The target was a bacterial cupin domain-containing protein.

Target sequence: MNTDDDAHPLVLALQVDDLPEHQVAPGIVRRDLPATGWARGWLIDFAPGSRWPYVDVHETEERYYVLSGEVIEDGSRHRAGTYVVFAPGSRHRPSSETGARLIGIDLLSP

Starting nanobody, numbered sequentially like the target: QVQLQESGGGLVQPGGSLRLSCAASGTSVKLNDMGWYRQAPGKERELVASITDYGKRAYAESVEGRFTISRDNVKNTLYLQMNSLKPEDTAMYYCRDENSGSWGQGTQVTVSS

Folding the sequences together gives this model.
């Protein structure tokens, strides 16, 4: 069976700082990473003192890695180097006192 | 062209429930990020709930636990289930296709005793 790889590149490399910014809220900027059929990627920057504006509810698994700074999740602090996994059905509204950069993925339906 | 038609608003007592519907054409509720917004008199329009094309949902803190966004991909319709309604939920509610930026015309929800 033929594979159609022109819609789903097998190898991708890019500089994330070249990607378009989208302001989510004051002090919070999101960049969308190229998606595949399996996952949607993102990069989020929190300015110091910023808070995600909504309660996010995940239908699928979300994972992120704290690249810099610290993010607060339900009273727990995740410093740079922390790998975080949210199961389907999880709810959260993260914030950052210090500022933070996170890189993550949301899995698409299995 | 994208067209969005809201329905299901009305007058309801505090503690009651309503389900808003947004029938879509020229777009796909499955393939697009979709949202419900509201605007009370004298206030700015605010996001109430959203759902991404892969099912991630977001809610304003004031409605979390009471409202649920969902979609029916066969009917190409977005829903907002509104439970435990309060007078402060009184507003015009709008459906939005986040990808195109298109809005519906709105449906009025009034919560009063």
């Amino acid at each position: 069976m033929n594979t159609d790889d022109d819609a789903h590149p097998l190898v991708l490399a890019l500089q994330v700082d070249d990607l378009p910014e989208h302001q989510v809220a004051p002090g919070i900027v999101r960049r969308d990473l190229p998606a595949t059929g399996w996952a949607r990627g993102w990069l989020i920057d929190f300015a110091p003192g910023s808070r995600w504006p909504y309660v996010d509810v995940h239908e699928t698994e979300e994972r992120y890695y704290v690249l810099s700074g610290e993010v607060i999740e339900d009273g727990s602090r995740h410093r740079a180097g922390t790998y975080v996994v949210f199961a389907p059905g999880s709810r959260h509204r993260p914030s950052s006192e210090t500022g933070a950069r996170l890189i993550g993925i949301d899995l698409l339906s299995p | 062209q994208v067209q969005l038609q809201e329905s299901g608003g009305g007058l309801v007592q505090p503690g009651g429930s309503l389900r808003l519907s947004c029938a879509a054409s020229g777009t796909s509720v499955k393939l697009n990020d979709m949202g419900w917004y509201r605007q009370a008199p004298g206030k700015e329009r605010e996001l109430v709930a959203s759902i991404t094309d892969y099912g991630k949902r977001a809610y304003a803190e004031s409605v979390e636990g009471r409202f649920t966004i969902s979609r029916d991909n066969v009917k190409n319709t977005l829903y907002l289930q509104m439970n435990s309604l309060k007078p402060e939920d009184t507003a015009m509610y709008y459906c939005r296709d986040e990808n195109s930026g298109s809005w519906g015309q709105g449906t009025q929800v009034t919560v009063s005793s």

All structures and binding effects here were predicted, and none were measured.

## Design 1

Tyr54Leu + Gly55Ala + Arg57Tyr altered the binder's CDR2 loop. The parent, meaning the best design so far, had no reliable docking position, so the old residues had no assignable contacts. These swaps reduced predicted affinity. The variant, with one positive charge fewer, also failed to dock convincingly and was dropped.

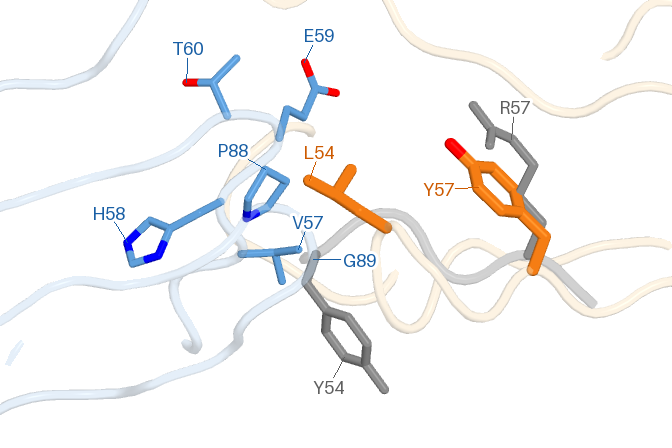
Tyr54Leu and Arg57Tyr near target Val57, His58 and Glu59, with old side chains overlaid in gray, new ones orange and target residues blue. Here and below, any dashes link polar atoms that lie close in one sampled model; a bond that most other predictions lack is treated as absent in the text.

## Design 2

Lys56His replaced a long, charged CDR2 side chain, whose partners were unknown, with a mostly neutral ring. When it was applied, predicted binding went down. Losing the charge may have mattered, but no dependable pose supported that explanation.

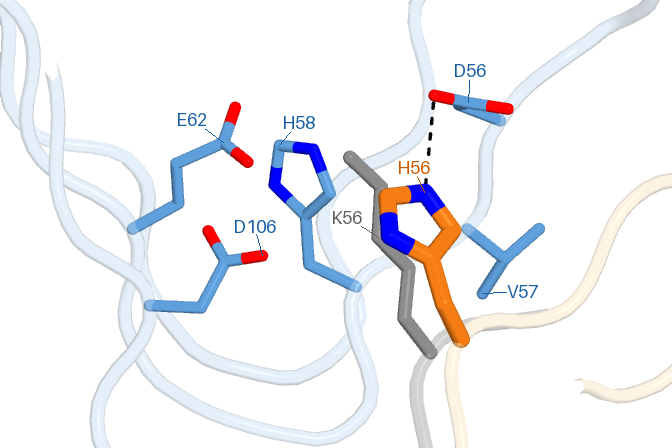
Lys56His near target Asp56, Glu62 and Asp106.

## Design 3

Asp53Tyr + Tyr54Gly + Tyr59Phe shifted an aromatic ring along CDR2 and removed an acid and a hydroxyl, none with known contacts. Against the target, the variant was predicted to perform worse than the parent. Its placement stayed uncertain.

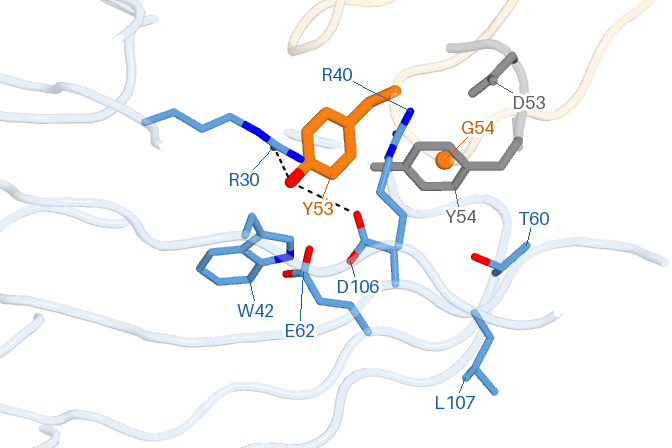
Tyr54Gly and Asp53Tyr near target Arg30, Arg40 and Asp106.

## Design 4

Thr52Asp + Lys56Gln + Ala58Tyr made the still unplaced CDR2 more negative and bulkier. With these swaps in place, modelled binding was weaker than the parent's. No trustworthy interface emerged to explain why.

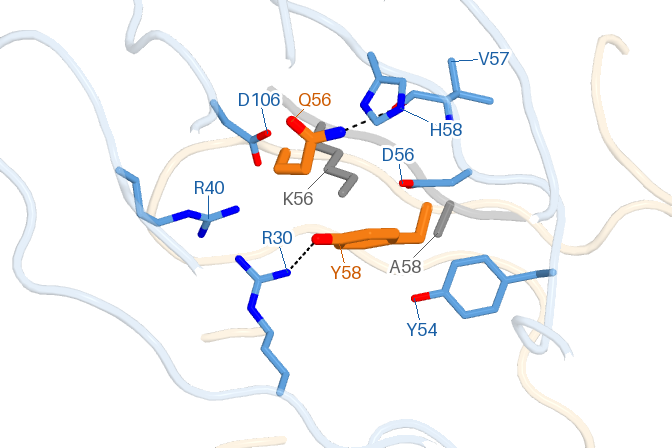
Lys56Gln and Ala58Tyr near target Tyr54, Asp56 and Asp106.

## Design 5

Tyr54Asn + Gly55Arg + Lys56Thr removed a ring and moved a positive charge along CDR2, again from residues without established partners. Predicted affinity worsened. The binding mode remained unresolved.

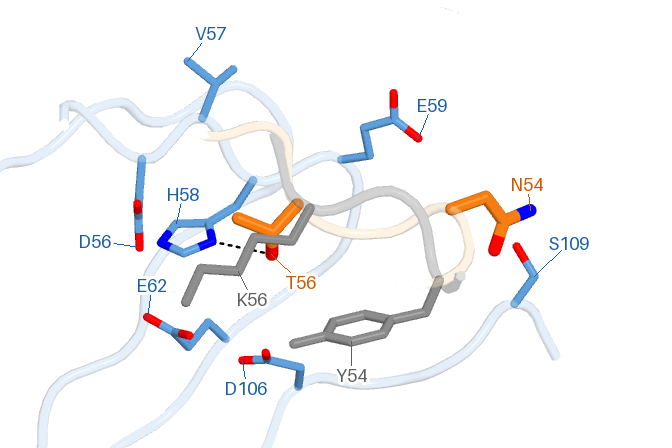
Lys56Thr and Tyr54Asn near target Asp56, Glu62 and Asp106.

## Design 6

Ser28Asp + Lys30Arg + Gly55Asn combined two CDR1 swaps with the loss of CDR2's flexible glycine. What the old residues touched was unknown. This variant was expected to bind worse, and it too lacked a credible pose.

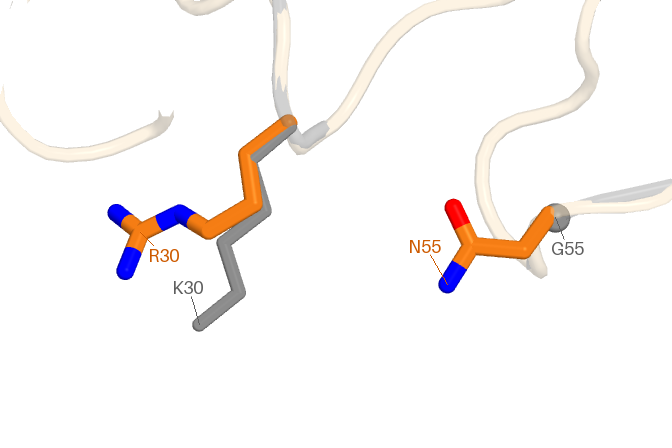
Gly55Asn and Lys30Arg, with no target residue close enough to draw.

## Design 7

Tyr54His + Gly55Tyr + Tyr59Met rearranged the aromatic side chains of CDR2, whose contacts were undetermined. The substitutions lowered computed affinity. Replacing glycine can restrict a loop's shape, but the docking was too uncertain to establish a cause.

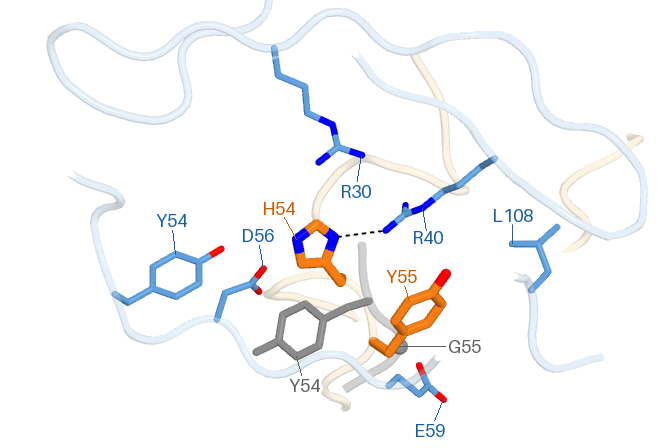
Tyr54His and Gly55Tyr near target Arg40, Glu59 and Leu108.

## Design 8

Tyr54Phe + Gly55Asn + Arg57Lys kept a ring and a charge in CDR2 but gave the glycine a polar side chain. None of the old residues had identified partners. When these swaps were applied, predicted binding fell, with no reliable contacts to interpret.

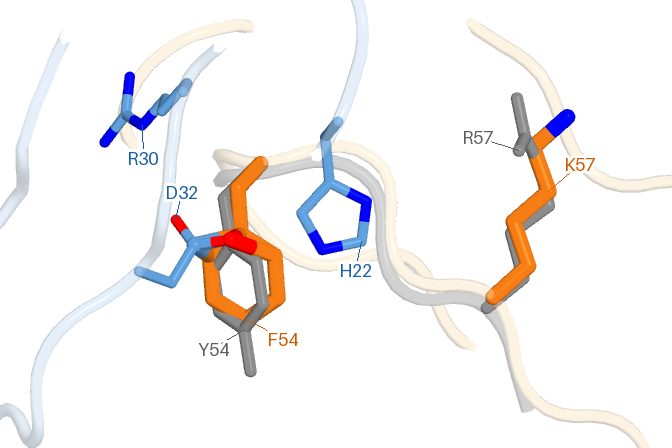
Tyr54Phe and Arg57Lys near target His22, Arg30 and Asp32.

## Design 9

Thr52Ile + Tyr54Arg + Gly55Tyr added bulk and positive charge to CDR2, at positions with no settled contacts. The variant performed worse than the parent in the prediction. Where it sat on the target remained unclear.

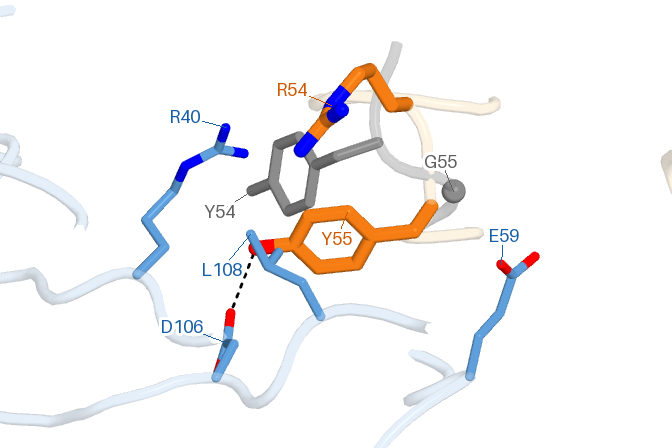
Tyr54Arg and Gly55Tyr near target Arg40, Asp106 and Leu108.

## Design 10

Asp33Asn + Arg57Lys + Tyr59Arg neutralized a CDR1 acid and made CDR2 more basic, all at positions without defined partners. With these swaps, computed binding was weaker and the pose still doubtful. The starting nanobody remained the parent.

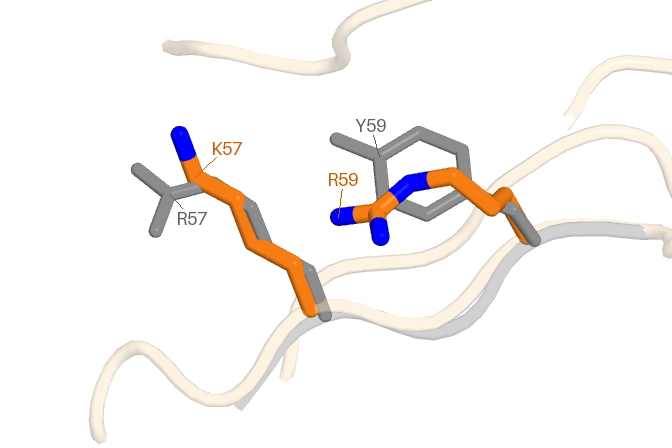
Arg57Lys and Tyr59Arg, with no target residue within drawing range.

## Design 11

Tyr54Val + Ala58Arg + Tyr59Phe changed three CDR2 residues that had no assignable contacts. Predicted affinity improved, and this design became the parent.

A credible pose now appeared. Binder Val54 rested against target Leu108. Binder Arg58 formed a salt bridge with target Asp56 and lay against the target's Trp52 and Tyr54, although it also came near the like-charged Arg30. Binder Phe59 made a backbone hydrogen bond with target Val55 and packed against target Val57, both in a strand.

Arginine can reach an acid while laying its long side chain against aromatic rings, so it plausibly helped anchor the loop. The three swaps came together, however, and none could be credited alone.

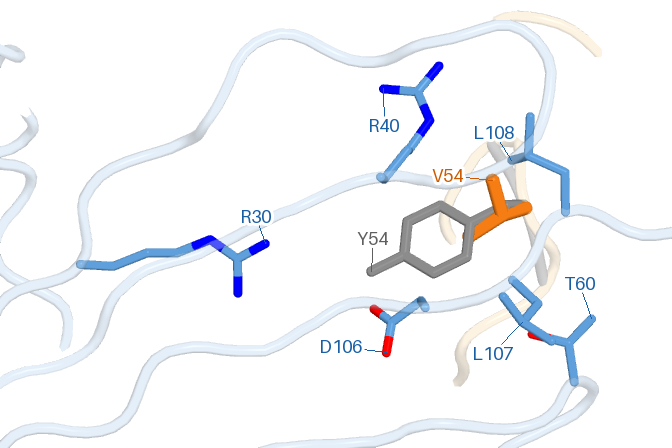
Tyr54Val near target Arg40, Asp106 and Leu108.

## Design 12

Lys56Tyr + Arg57Trp + Phe59Tyr altered the docked stretch of CDR2. Binder Lys56 had formed salt bridges with target Glu62 and Asp106, touching His58 and lying near Arg30. Binder Arg57 had paired its backbone with target Val57 and its charge with Glu59, while binder Phe59 had contacted target Val55 and Val57.

This variant was predicted to bind far worse and was discarded. It lost the defined pose, probably in part because neutral rings could not replace the salt bridges to an acidic patch.

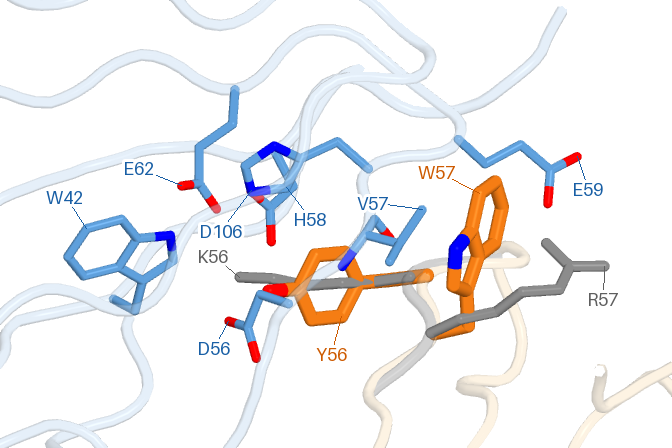
Lys56Tyr and Arg57Trp, overlaid on the parent's pose near target Glu59, Glu62 and Asp106.

## Design 13

Gly55Thr added a small, branched side chain in CDR2, where the glycine had only grazed target Glu59. The substitution greatly enhanced predicted affinity and was carried forward.

Binder Thr55 made backbone hydrogen bonds with target loop residues Glu59 and Thr60 and packed against Asp106. Binder Arg57 gained packing against target Glu59, while binder Arg58 lost its contact with target Trp52. Since the new hydrogen bonds joined backbones, threonine probably helped by settling the loop's shape and filling a small space.

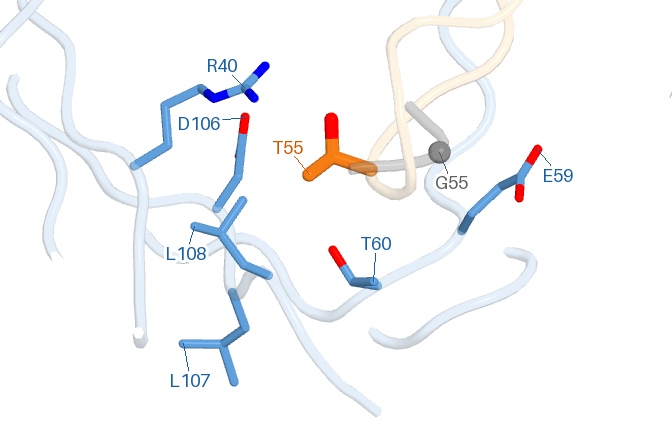
Gly55Thr near target Glu59, Thr60 and Asp106.

## Design 14

Thr55Phe put a large ring at the CDR2 position that had bonded to target Glu59 and Thr60 and touched Asp106. When it was applied, predicted binding dropped sharply, so Thr55 stayed.

Binder Phe55 touched target Arg40, Thr60, Asp106, Leu107 and Leu108. It kept the backbone bond to Glu59 but lost the one to Thr60, and binder Val54 lost contact with target Leu108. The ring likely crowded its neighbor and disturbed the loop, so wider contact did not mean a better fit.

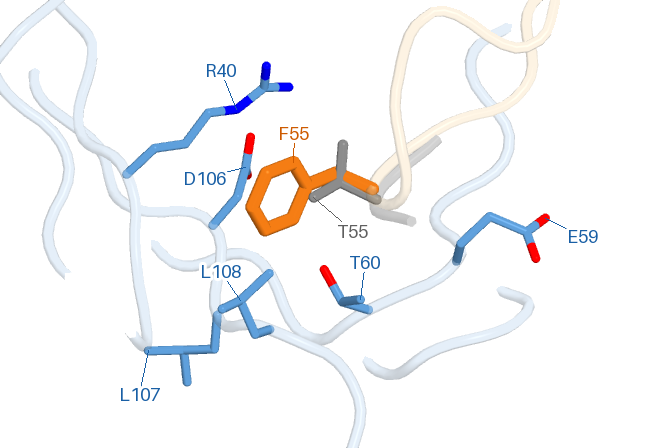
Thr55Phe near target Arg40, Thr60, Asp106 and Leu108.

## Design 15

Thr52Ser + Asp53Gly + Lys56Tyr changed both ends of the CDR2 turn. Binder Thr52 had brushed target Arg40, binder Asp53 had formed a salt bridge with that arginine, and binder Lys56 had bridged target Glu62 and Asp106.

Against the target, the variant was predicted to perform far worse than the parent, which was kept. No reliable pose survived. Removing complementary charges on both sides of the turn was a likely cause, though their effects could not be separated.

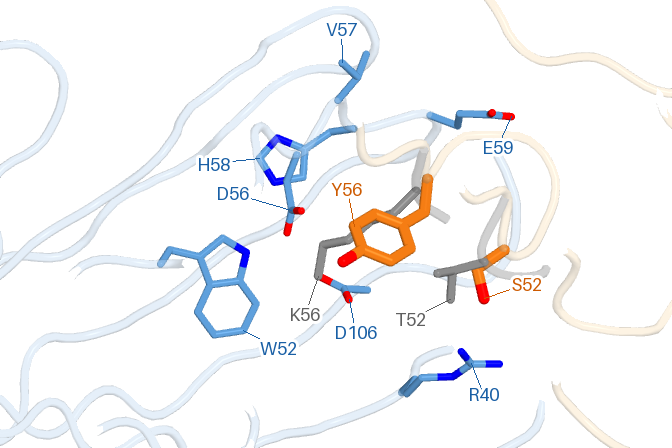
Lys56Tyr and Thr52Ser, overlaid on the parent's pose near target Arg40, Asp56 and Asp106.

## Design 16

Thr55Arg + Lys56Arg + Phe59Tyr enlarged three CDR2 residues. Binder Thr55 had bonded to target Glu59 and Thr60, Lys56 had reached the target's Glu62 and Asp106, and Phe59 had lain along its Val55 and Val57.

With these swaps in place, modelled binding was far weaker, and the parent was retained. The docking became uncertain even though position 56 stayed positive. Bulk at 55 may have been to blame, as in design 14, but the broader arginine at 56 or the hydroxyl at 59 could also have contributed.

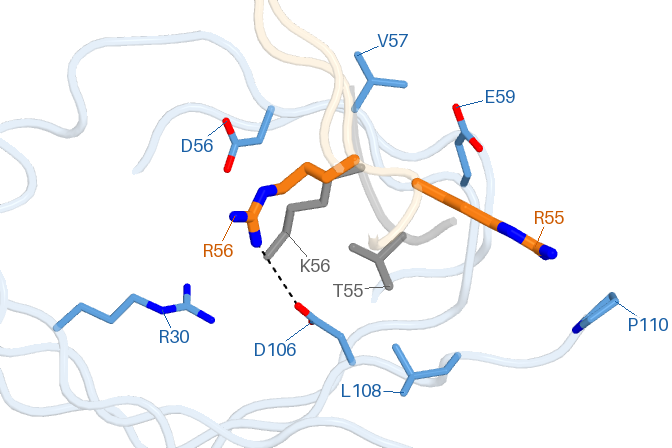
Lys56Arg and Thr55Arg near target Asp56, Glu59 and Asp106.

## Design 17

Ser28Ile + Val54Tyr + Thr55Gly changed one CDR1 residue and restored two original CDR2 residues. Binder Ser28 had made no steady contact, Val54 had touched target Leu108, and Thr55 had bonded to the target's Glu59 and Thr60 and touched its Asp106. Predicted affinity improved, and all three swaps were kept.

Binder Tyr54 packed against target Arg40, Asp106 and Leu108 and hydrogen-bonded to Asp106. Binder Gly55 gave up threonine's backbone bonds and only skimmed target Val57 and Glu59, while binder Ile28 made no lasting contact. Elsewhere, binder Asp33 gained a salt bridge with target Arg40, Arg58 regained the target's Trp52, and Arg57 lost its packing against the target's Glu59.

Tyrosine offered both a ring and a hydroxyl to this partly charged surface, and glycine may have left it room. That remained an inference, since no swap here was tested alone.

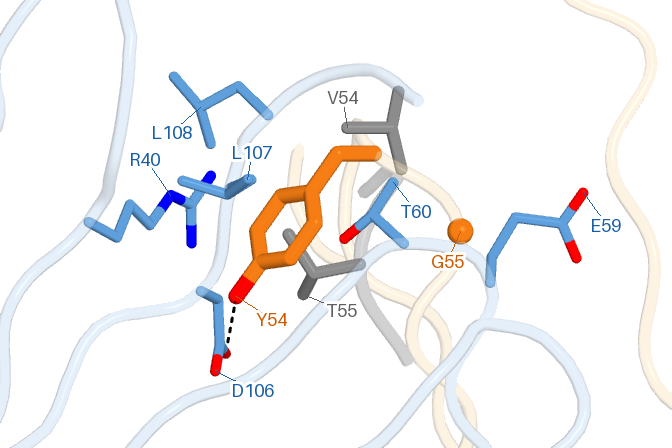
Val54Tyr and Thr55Gly near target Arg40, Asp106 and Leu108.

## What the predictions favored

Design 17 was the best overall, with far stronger predicted binding than the start and a moderately confident interface. Its net changes were only Ser28Ile + Ala58Arg + Tyr59Phe.

Final sequence: QVQLQESGGGLVQPGGSLRLSCAASGTIVKLNDMGWYRQAPGKERELVASITDYGKRRFAESVEGRFTISRDNVKNTLYLQMNSLKPEDTAMYYCRDENSGSWGQGTQVTVSS

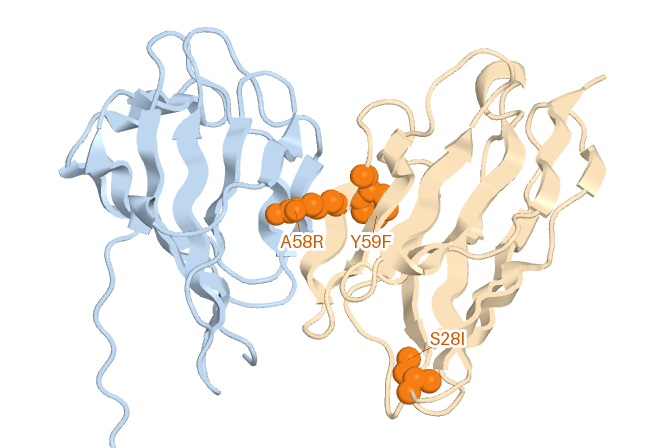
The final complex, with the target pale blue, the binder pale orange and side chains that differ from the start as orange spheres.

The predictions favored a CDR2 that paired its backbone, at positions 57 and 59, with the target strand holding Val55 and Val57, and that matched the surrounding charges. Binder Lys56 met target Asp56, Glu62 and Asp106, binder Arg57 met target Glu59, and binder Arg58 met target Asp56 while packing against aromatic rings. Acids at binder positions 33 and 53 faced target Arg40. In the framework, Glu61 and Glu64 paired with target Arg93 and Arg91, and Leu47 touched target Tyr54, though these three positions were never varied.

Phenylalanine at binder position 59 supplied hydrophobic packing. Position 55 favored a small residue: threonine beside Val54, or glycine beside Tyr54, the pairing in the best design. The predictions argued against large side chains at 55 and against removing the salt-bridging charges. They also disfavored replacing Lys56, since every design that did so fared worse, although most carried other swaps as well.